Interviewer: The target is a putative quinol monooxygenase from Pontibacter.

Target sequence: MLYIIGIIKIQSEAIETLLALFEPLVSATRLEPGCHRYEVHRTTSDPAVFIMMEEFQSEEDFQAHSQSEHFQKFASSIQPLLAEPLQIYITQQIF

Starting nanobody, numbered sequentially: QVQLVESGGGSVQAGGSLRLSCAASGYTSSIGIIGWFRQAPGKEREGVAALTKIIGIPYYADSVKGRFTVSLDNAKNTVYLQMNSLKPEDTALYYCAALKSYNLLEFMRGEVDYWGQGTQVTVSA

Co-folded model of the target and the binder:
């Protein structure tokens, strides 16, 4: 099981655009056979900061997700909207 | 240990193109992010473009968006920077860099684990 934490800080004027982009991404990703968890959380302290909480069966499944049309479309769409570069942590459970 | 070796630098007229290469060797499985910095004369080193190795998400500095493209050949452990529509302001020493984590924010700030020696790009008016 591969666990991913992603941190997205968006430009304030692009928040509604990002919310609309999440919908097709989340819907398609949850249909992937290797996807066990795919959630979008917004921080309570900053409405422009979003945290992705993801679980994939294997590294191969996560790589397949990253190469999918729905992910690539999302990634290219948010590039001009970011307030800062993405922070991504690929983790393994140890407790 | 990771070694990074840049190539492809040179001189070109404004509006021209160059393609930089960075060959990574050694313990390359530890690399999460690989990409490019540049340092113009009298300026601080700045992040240009980065790529998350497994995920394939690129990131670009605003000054190069739409003109530069970063790509990776995983089989060769080689990252490329395709530079189009070059301007005199793009003149700099270009460095390859790598970071063990996947934190693009750290990378673009220059908080990296490995640096290349650099390759010169000169753009004439």
């Amino acid at each position: 099981m591969l666990y991913i934490i992603g941190i997205i800080k968006i430009q304030s004027e692009a928040i509604e655009t990002l919310l609309a982009l999440f919908e097709p991404l989340v819907s398609a990703t949850r249909l992937e056979p290797g996807c066990h968890r795919y959630e979008v959380h917004r921080t309570t302290s900053d409405p422009a900061v979003f945290i992705m909480m993801e679980e994939f069966q294997s590294e191969e499944d996560f790589q397949a997700h990253s190469q999918s049309e729905h992910f690539q479309k999302f990634a290219s769409s948010i590039q001009p909207l970011l307030a800062e570069p993405l922070q991504i942590y690929i983790t393994q459970q140890i407790f | 240990q990771v070694q990074l070796v840049e190539s492809g630098g040179g001189s070109v007229q404004a509006g021209g193109s160059l393609r930089l290469s960075c060959a990574a060797s050694g313990y390359t499985s530890s690399i999460g992010i690989i990409g490019w910095f540049r340092q113009a004369p009298g300026k601080e080193r700045e992040g240009v473009a980065a790529l998350t190795k497994i995920i394939g998400i690129p990131y670009y500095a605003d000054s190069v968006k739409g003109r530069f493209t970063v790509s990776l050949d995983n089989a060769k452990n080689t990252v490329y920077l395709q530079m189009n529509s070059l301007k005199p302001e793009d003149t700099a020493l270009y460095y390859c860099a790598a970071l063990k984590s996947y934190n693009l924010l750290e990378f673009m700030r220059g908080e990296v684990d490995y640096w290349g020696q650099g390759t010169q790009v000169t753009v004439s008016a």

Designer: All structures and binding effects here are computed predictions, not measurements.

Interviewer: What do T52D and I54L do in the nanobody's CDR2?

Designer: Predicted affinity rises sharply, making this mutant the incumbent. Ile54 only brushes the target's Glu59, Gln63, Ser66 and Gln67, whereas Leu54 rests against its Phe62 and Ile90, likely a better home for a hydrocarbon side chain. Asp52 grazes target Ile88, where Thr52 has no lasting contact. Nearby, the binder's Ile57 trades target Phe71 for Gln79. The two substitutions share the credit.

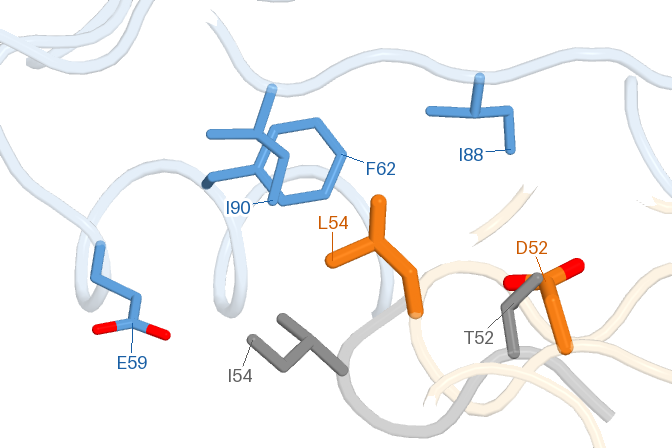
I54L and T52D near target Phe62, Ile88 and Ile90, with old side chains gray, new ones orange and target residues blue. Throughout, dashed lines are the polar contacts of just the one model drawn; the text follows the consensus of the predictions, so the two can differ.

Interviewer: And I55V, next door?

Designer: It is predicted to be helpful and is carried forward. Val55 meets the same target residues as Ile55: Phe62, Phe71 and Ile88. The smaller side chain may fit this hydrophobic patch more easily, but the contacts don't explain the gain.

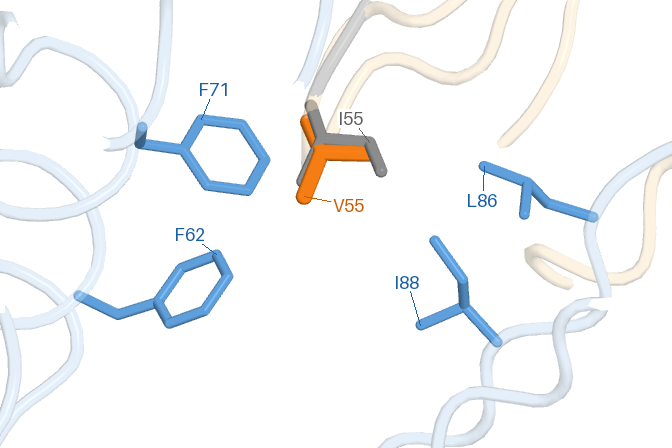
I55V with target Phe62, Phe71 and Ile88.

Interviewer: How about L54N with I57V?

Designer: Predicted affinity falls steeply, and the incumbent stays. No reliable complex emerges, so I can only reason from the old contacts. Asparagine would bring a polar amide to the target's nonpolar Phe62 and Ile90, while valine shortens the side chain touching its Ala75, Gln79 and Leu86.

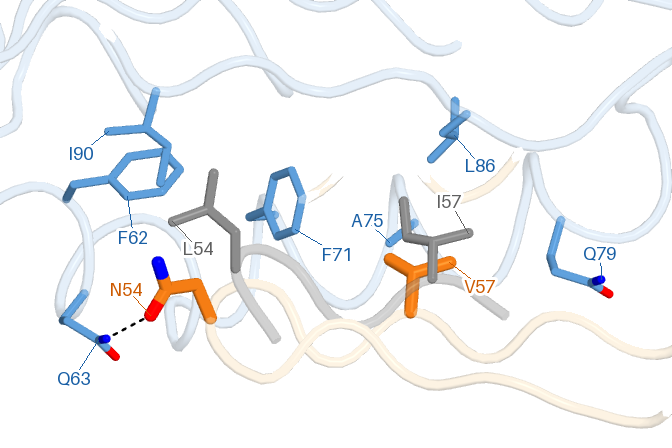
I57V and L54N with target Phe62, Ala75, Gln79, Leu86 and Ile90.

Interviewer: What about I57Y and Y59F, plus Y102D in CDR3?

Designer: They are predicted to be very harmful, leave the binding position uncertain, and are dropped. Tyrosine may crowd Ile57's site, and Phe59 removes a hydroxyl near the target's Leu82, Glu84 and Pro85. Aspartate puts a charge where Tyr102 covers target Ile88 and Ile90.

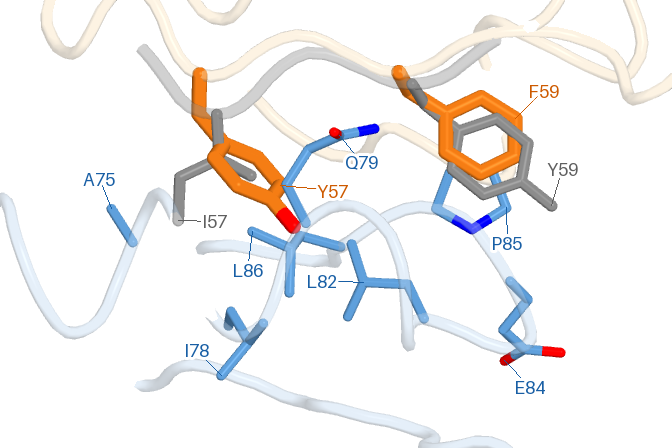
I57Y and Y59F, overlaid on the earlier pose, near target Ala75, Gln79, Leu82 and Pro85.

Interviewer: What happens with D52V and L104W?

Designer: The pair is predicted to impair binding severely and is not kept. Leu104 lies against target Pro85 and shares a backbone hydrogen bond with Leu86. Tryptophan's bulk might disturb that, or Asp52 may matter more than its light contact suggests. Without a trustworthy model, I can't tell.

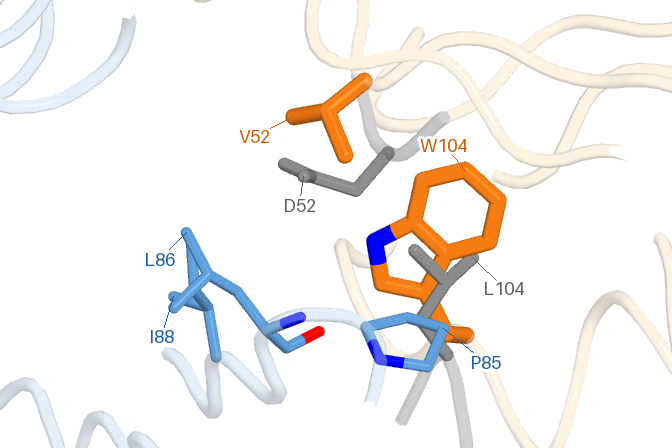
L104W and D52V with target Pro85, Leu86 and Ile88.

Interviewer: Take N103H, L104G and L105I, consecutive in CDR3.

Designer: Predicted affinity falls a long way, with no credible docking, so the incumbent holds. Asn103 hydrogen-bonds to the target's Gln87 and Tyr89, which histidine may not reproduce. Gly104 removes the side chain facing target Pro85 and adds flexibility. Isoleucine changes the shape that Leu105 presents to target Glu84, Pro85 and Gln87.

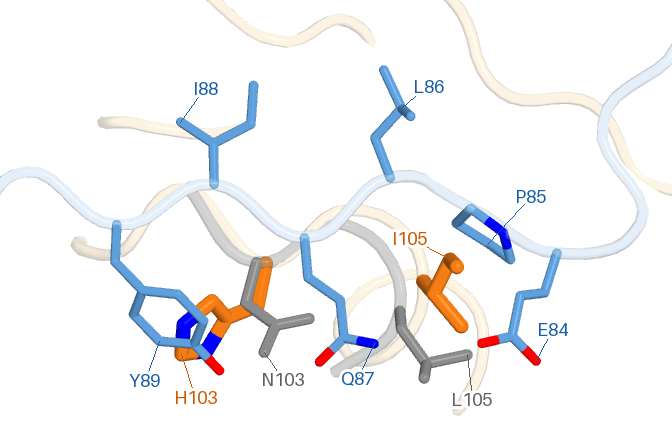
N103H and L105I, superimposed on the earlier pose, along target Glu84 to Tyr89.

Interviewer: And P58M, Y59I and Y102G?

Designer: This mutant is predicted to be very harmful and is discarded. Its placement is unresolved. Pro58 touches target Gln79 and probably stiffens CDR2, while the two tyrosines cover the target's loop around Pro85 and its strand at Ile88. All three rings go at once.

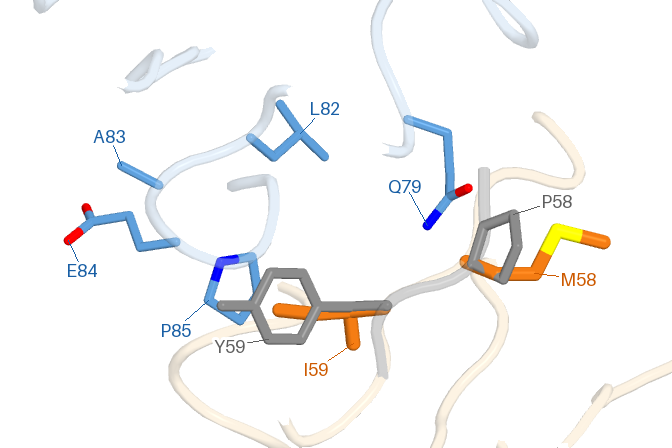
Y59I and P58M, placed on the earlier pose, near target Gln79, Leu82 and Pro85.

Interviewer: What if it's P58T, Y59H and L105I?

Designer: Binding is predicted to be badly impaired, and the incumbent remains. There is no dependable structure to inspect. Threonine lacks proline's constraint, histidine offers target Leu82 and Pro85 a smaller, more polar ring, and Ile105 branches close to the backbone. Any of these could contribute.

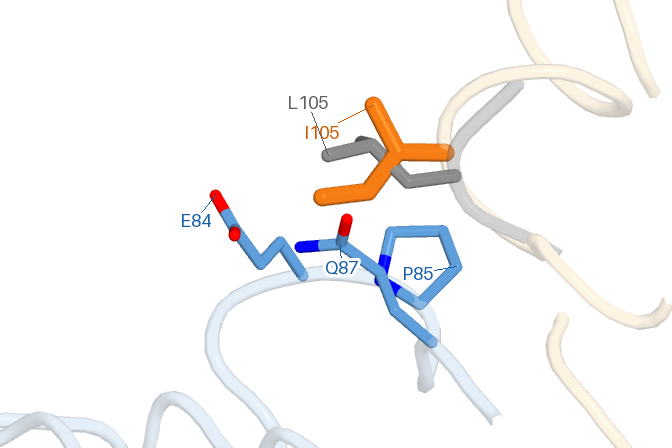
L105I, set on the earlier pose, with target Glu84, Pro85 and Gln87.

Interviewer: How does I33T in CDR1 fare with L99K and M108W in CDR3?

Designer: Predicted affinity rises, and this becomes the incumbent. Positions 33 and 99 have no persistent target contact before or after. Trp108 meets target Pro85 as Met108 does, and aromatic rings often stack well against proline. The binder's Tyr59 also gains target Ala83, and its Leu105 gains a backbone hydrogen bond to Leu86. No single substitution can be credited.

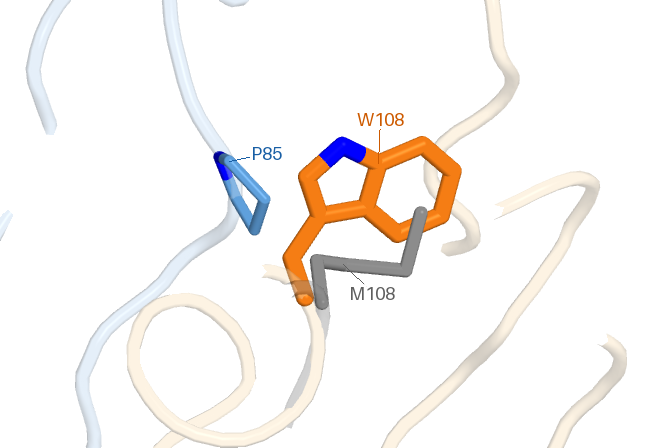
M108W beside target Pro85.

Interviewer: Now Y102W, N103I and L104F?

Designer: Together they are predicted to be highly harmful, give no convincing complex, and are set aside. Isoleucine cannot make Asn103's side-chain hydrogen bonds to target Gln87 and Tyr89. Larger side chains on either side might also strain the backbone bonds from Tyr102 and Leu104 to target Ile88 and Leu86.

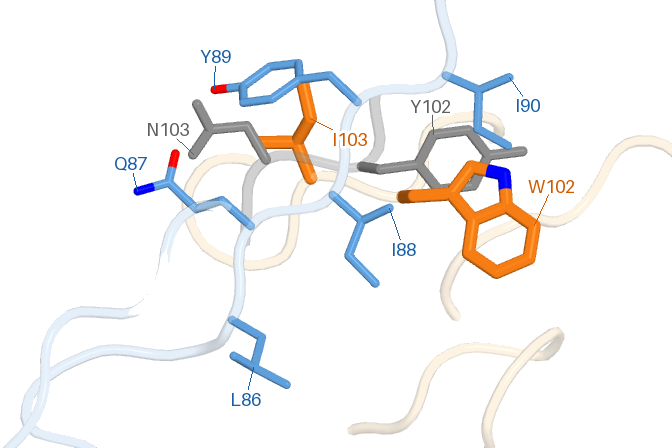
Y102W and N103I along target Leu86 to Ile90.

Interviewer: What comes of L54M and I57L?

Designer: Predicted affinity falls, so neither is kept. Met54 retains target Phe62 and Ile90 and adds Ile88. Leu57 retains target Ala75, Ile78, Gln79 and Leu86 and adds Leu82, although the binder's Tyr59 loses Ala83. Touching more residues need not mean fitting better, and the contacts offer little further explanation.

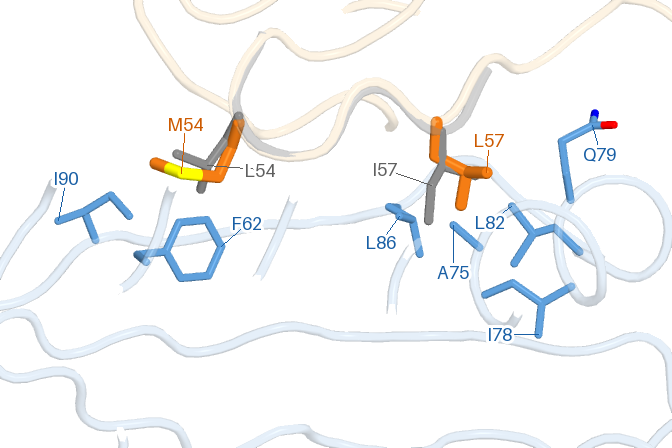
I57L and L54M with target Phe62, Ile78, Leu82, Leu86 and Ile90.

Interviewer: And L105Y alone?

Designer: It is predicted to impair binding, so leucine stays. Tyr105 keeps target Glu84, Gln87 and the backbone bond to Leu86, but loses Pro85. The binder's Tyr102 also loses its backbone bond to target Ile88, suggesting that the larger ring shifts CDR3 along its contact with the strand.

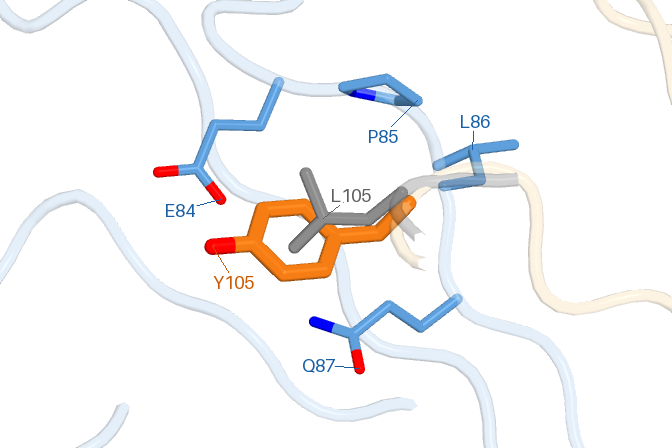
L105Y with target Glu84, Pro85, Leu86 and Gln87.

Interviewer: What about D52S, Y59G and E106G?

Designer: A large fall in affinity is predicted, without a settled binding mode, and the incumbent stands. Asp52 and Glu106 only skim target Ile88 and Tyr89, respectively. Tyr59, however, spans target Leu82 to Pro85 and hydrogen-bonds to Ala83's backbone. Losing that side chain is a plausible cause, though it isn't isolated.

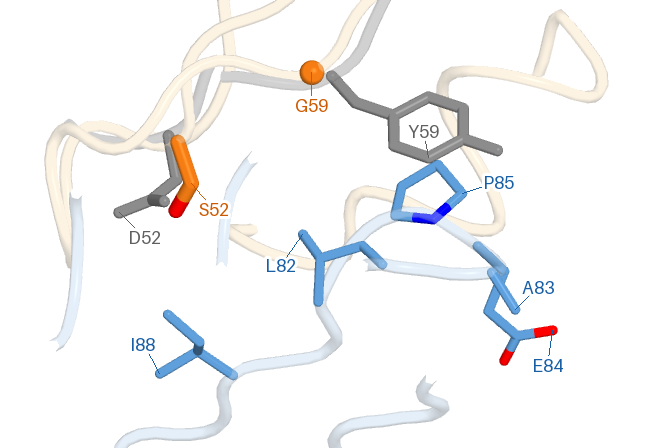
Y59G and D52S, mapped onto the earlier pose, near target Leu82 to Pro85 and Ile88.

Interviewer: How do Y102A and L104Y turn out?

Designer: They are predicted to be very harmful and are dropped. Both backbone bonds survive, but Ala102 no longer reaches target Ile90. Tyr104 adds side-chain contact with target Leu86, while the binder's Ile57 loses Leu86 and Gln79 and picks up Phe71. Pro58 loses Gln79 too. Perhaps the new ring displaces CDR2.

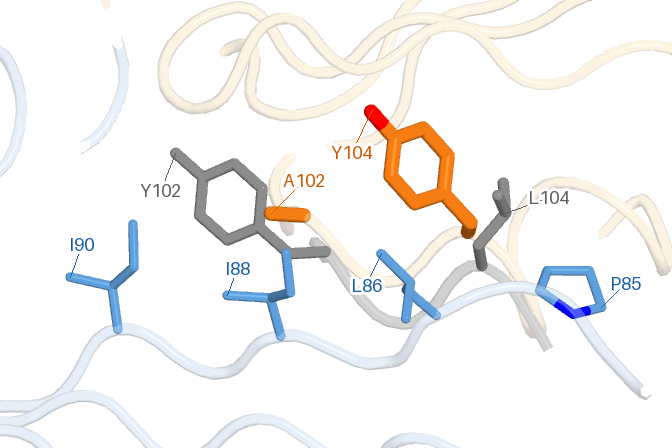
Y102A and L104Y with target Pro85, Leu86, Ile88 and Ile90.

Interviewer: And I57L paired with L105V?

Designer: Predicted affinity falls heavily, leaving the incumbent in place. Leu57 again adds target Leu82 as Tyr59 loses Ala83. Val105 keeps Leu105's neighbors but loses the backbone bond to target Leu86, which may loosen CDR3. Both positions could contribute.

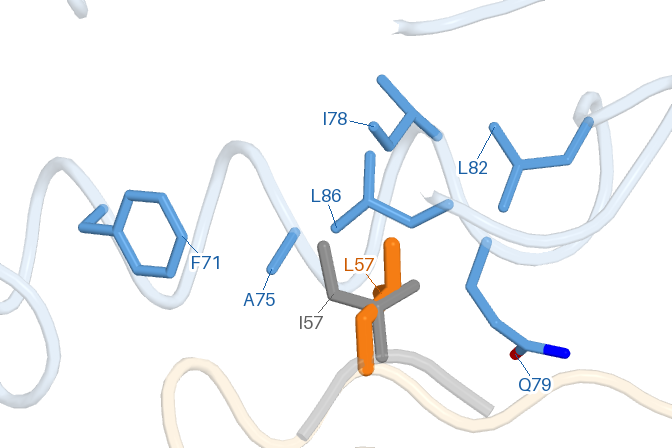
I57L with target Ala75, Ile78, Gln79, Leu82 and Leu86.

Interviewer: What does Y102V do with L104W?

Designer: The combination is predicted to impair binding greatly and is not adopted. The complex is too uncertain to read. Valine offers target Ile88 and Ile90 less surface than tyrosine, and tryptophan may crowd Leu104's place at target Pro85.

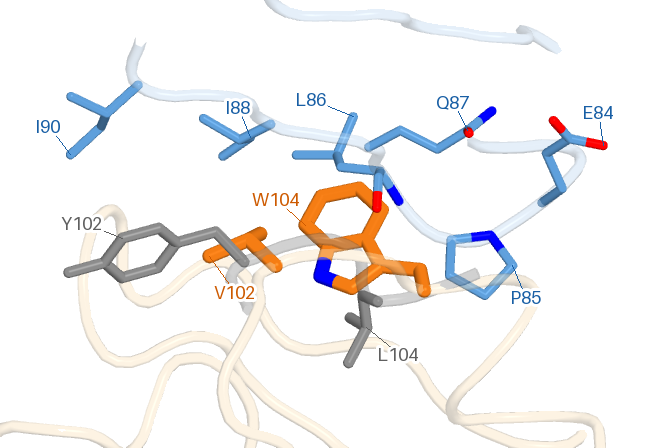
L104W and Y102V, overlaid on the earlier pose, near target Pro85, Leu86, Ile88 and Ile90.

Interviewer: And P58R, Y59S and Y102F?

Designer: This mutant is predicted to be very harmful, cannot be placed reliably, and is dropped. Arginine replaces the rigid proline beside target Gln79, and serine is probably too short to match Tyr59's loop contacts. Phe102 keeps a ring for target Ile88 and Ile90, so it might be tolerated alone, but that is untested.

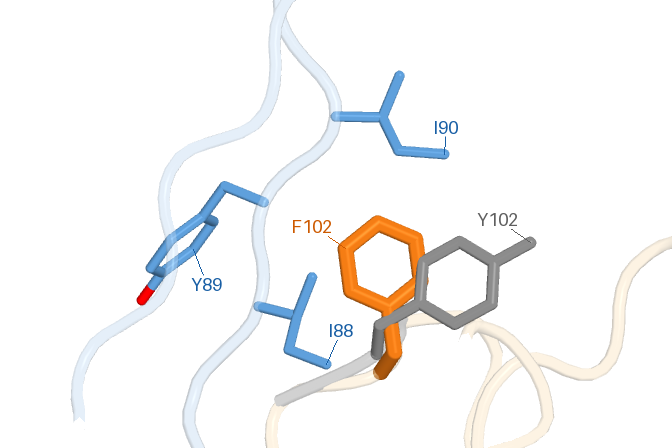
Y102F, superimposed on the earlier pose, with target Ile88, Tyr89 and Ile90.

Interviewer: Which design comes out best overall?

Designer: The one carrying I33T, T52D, I54L, I55V, L99K and M108W. Its predicted affinity is far above the starting nanobody's, and its interface is modelled with confidence.

Final sequence: QVQLVESGGGSVQAGGSLRLSCAASGYTSSIGTIGWFRQAPGKEREGVAALDKLVGIPYYADSVKGRFTVSLDNAKNTVYLQMNSLKPEDTALYYCAAKKSYNLLEFWRGEVDYWGQGTQVTVSA

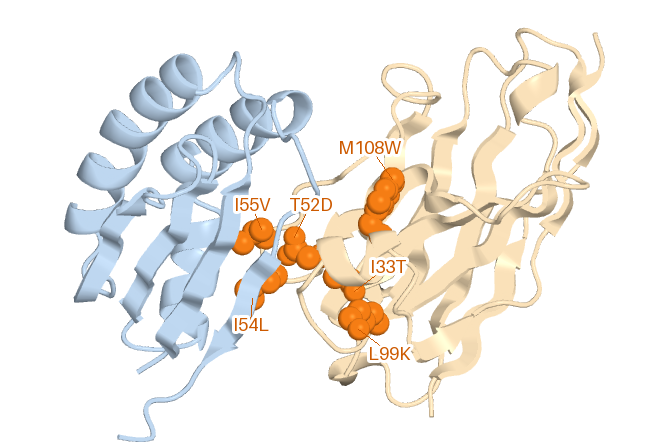
The whole final complex, with the target pale blue, the binder pale orange and side chains that differ from the start as orange spheres.

Interviewer: So what does this target want from a binder?

Designer: The predictions favor modest aliphatic side chains in CDR2: Leu54 and Val55 for the target's hydrophobic patch of Phe62, Phe71, Ile88 and Ile90, and Ile57 between its helix at Ala75 to Gln79 and Leu86. Pro58 sits beside target Gln79, and Tyr59 gives the target's Leu82 to Pro85 loop both a ring and a hydrogen bond.

In CDR3, they favor backbone pairing with target Leu86 and Ile88, supported by an aromatic Tyr102, a hydrogen-bonding Asn103 and leucines at 104 and 105, with Trp108 against target Pro85. They disfavor tyrosine at 105, and combinations that strip the rings from 59 or 102, enlarge 104, or put a polar group at 54. Only the preferences at 55 and 105 rest on single substitutions, so the others are more tentative.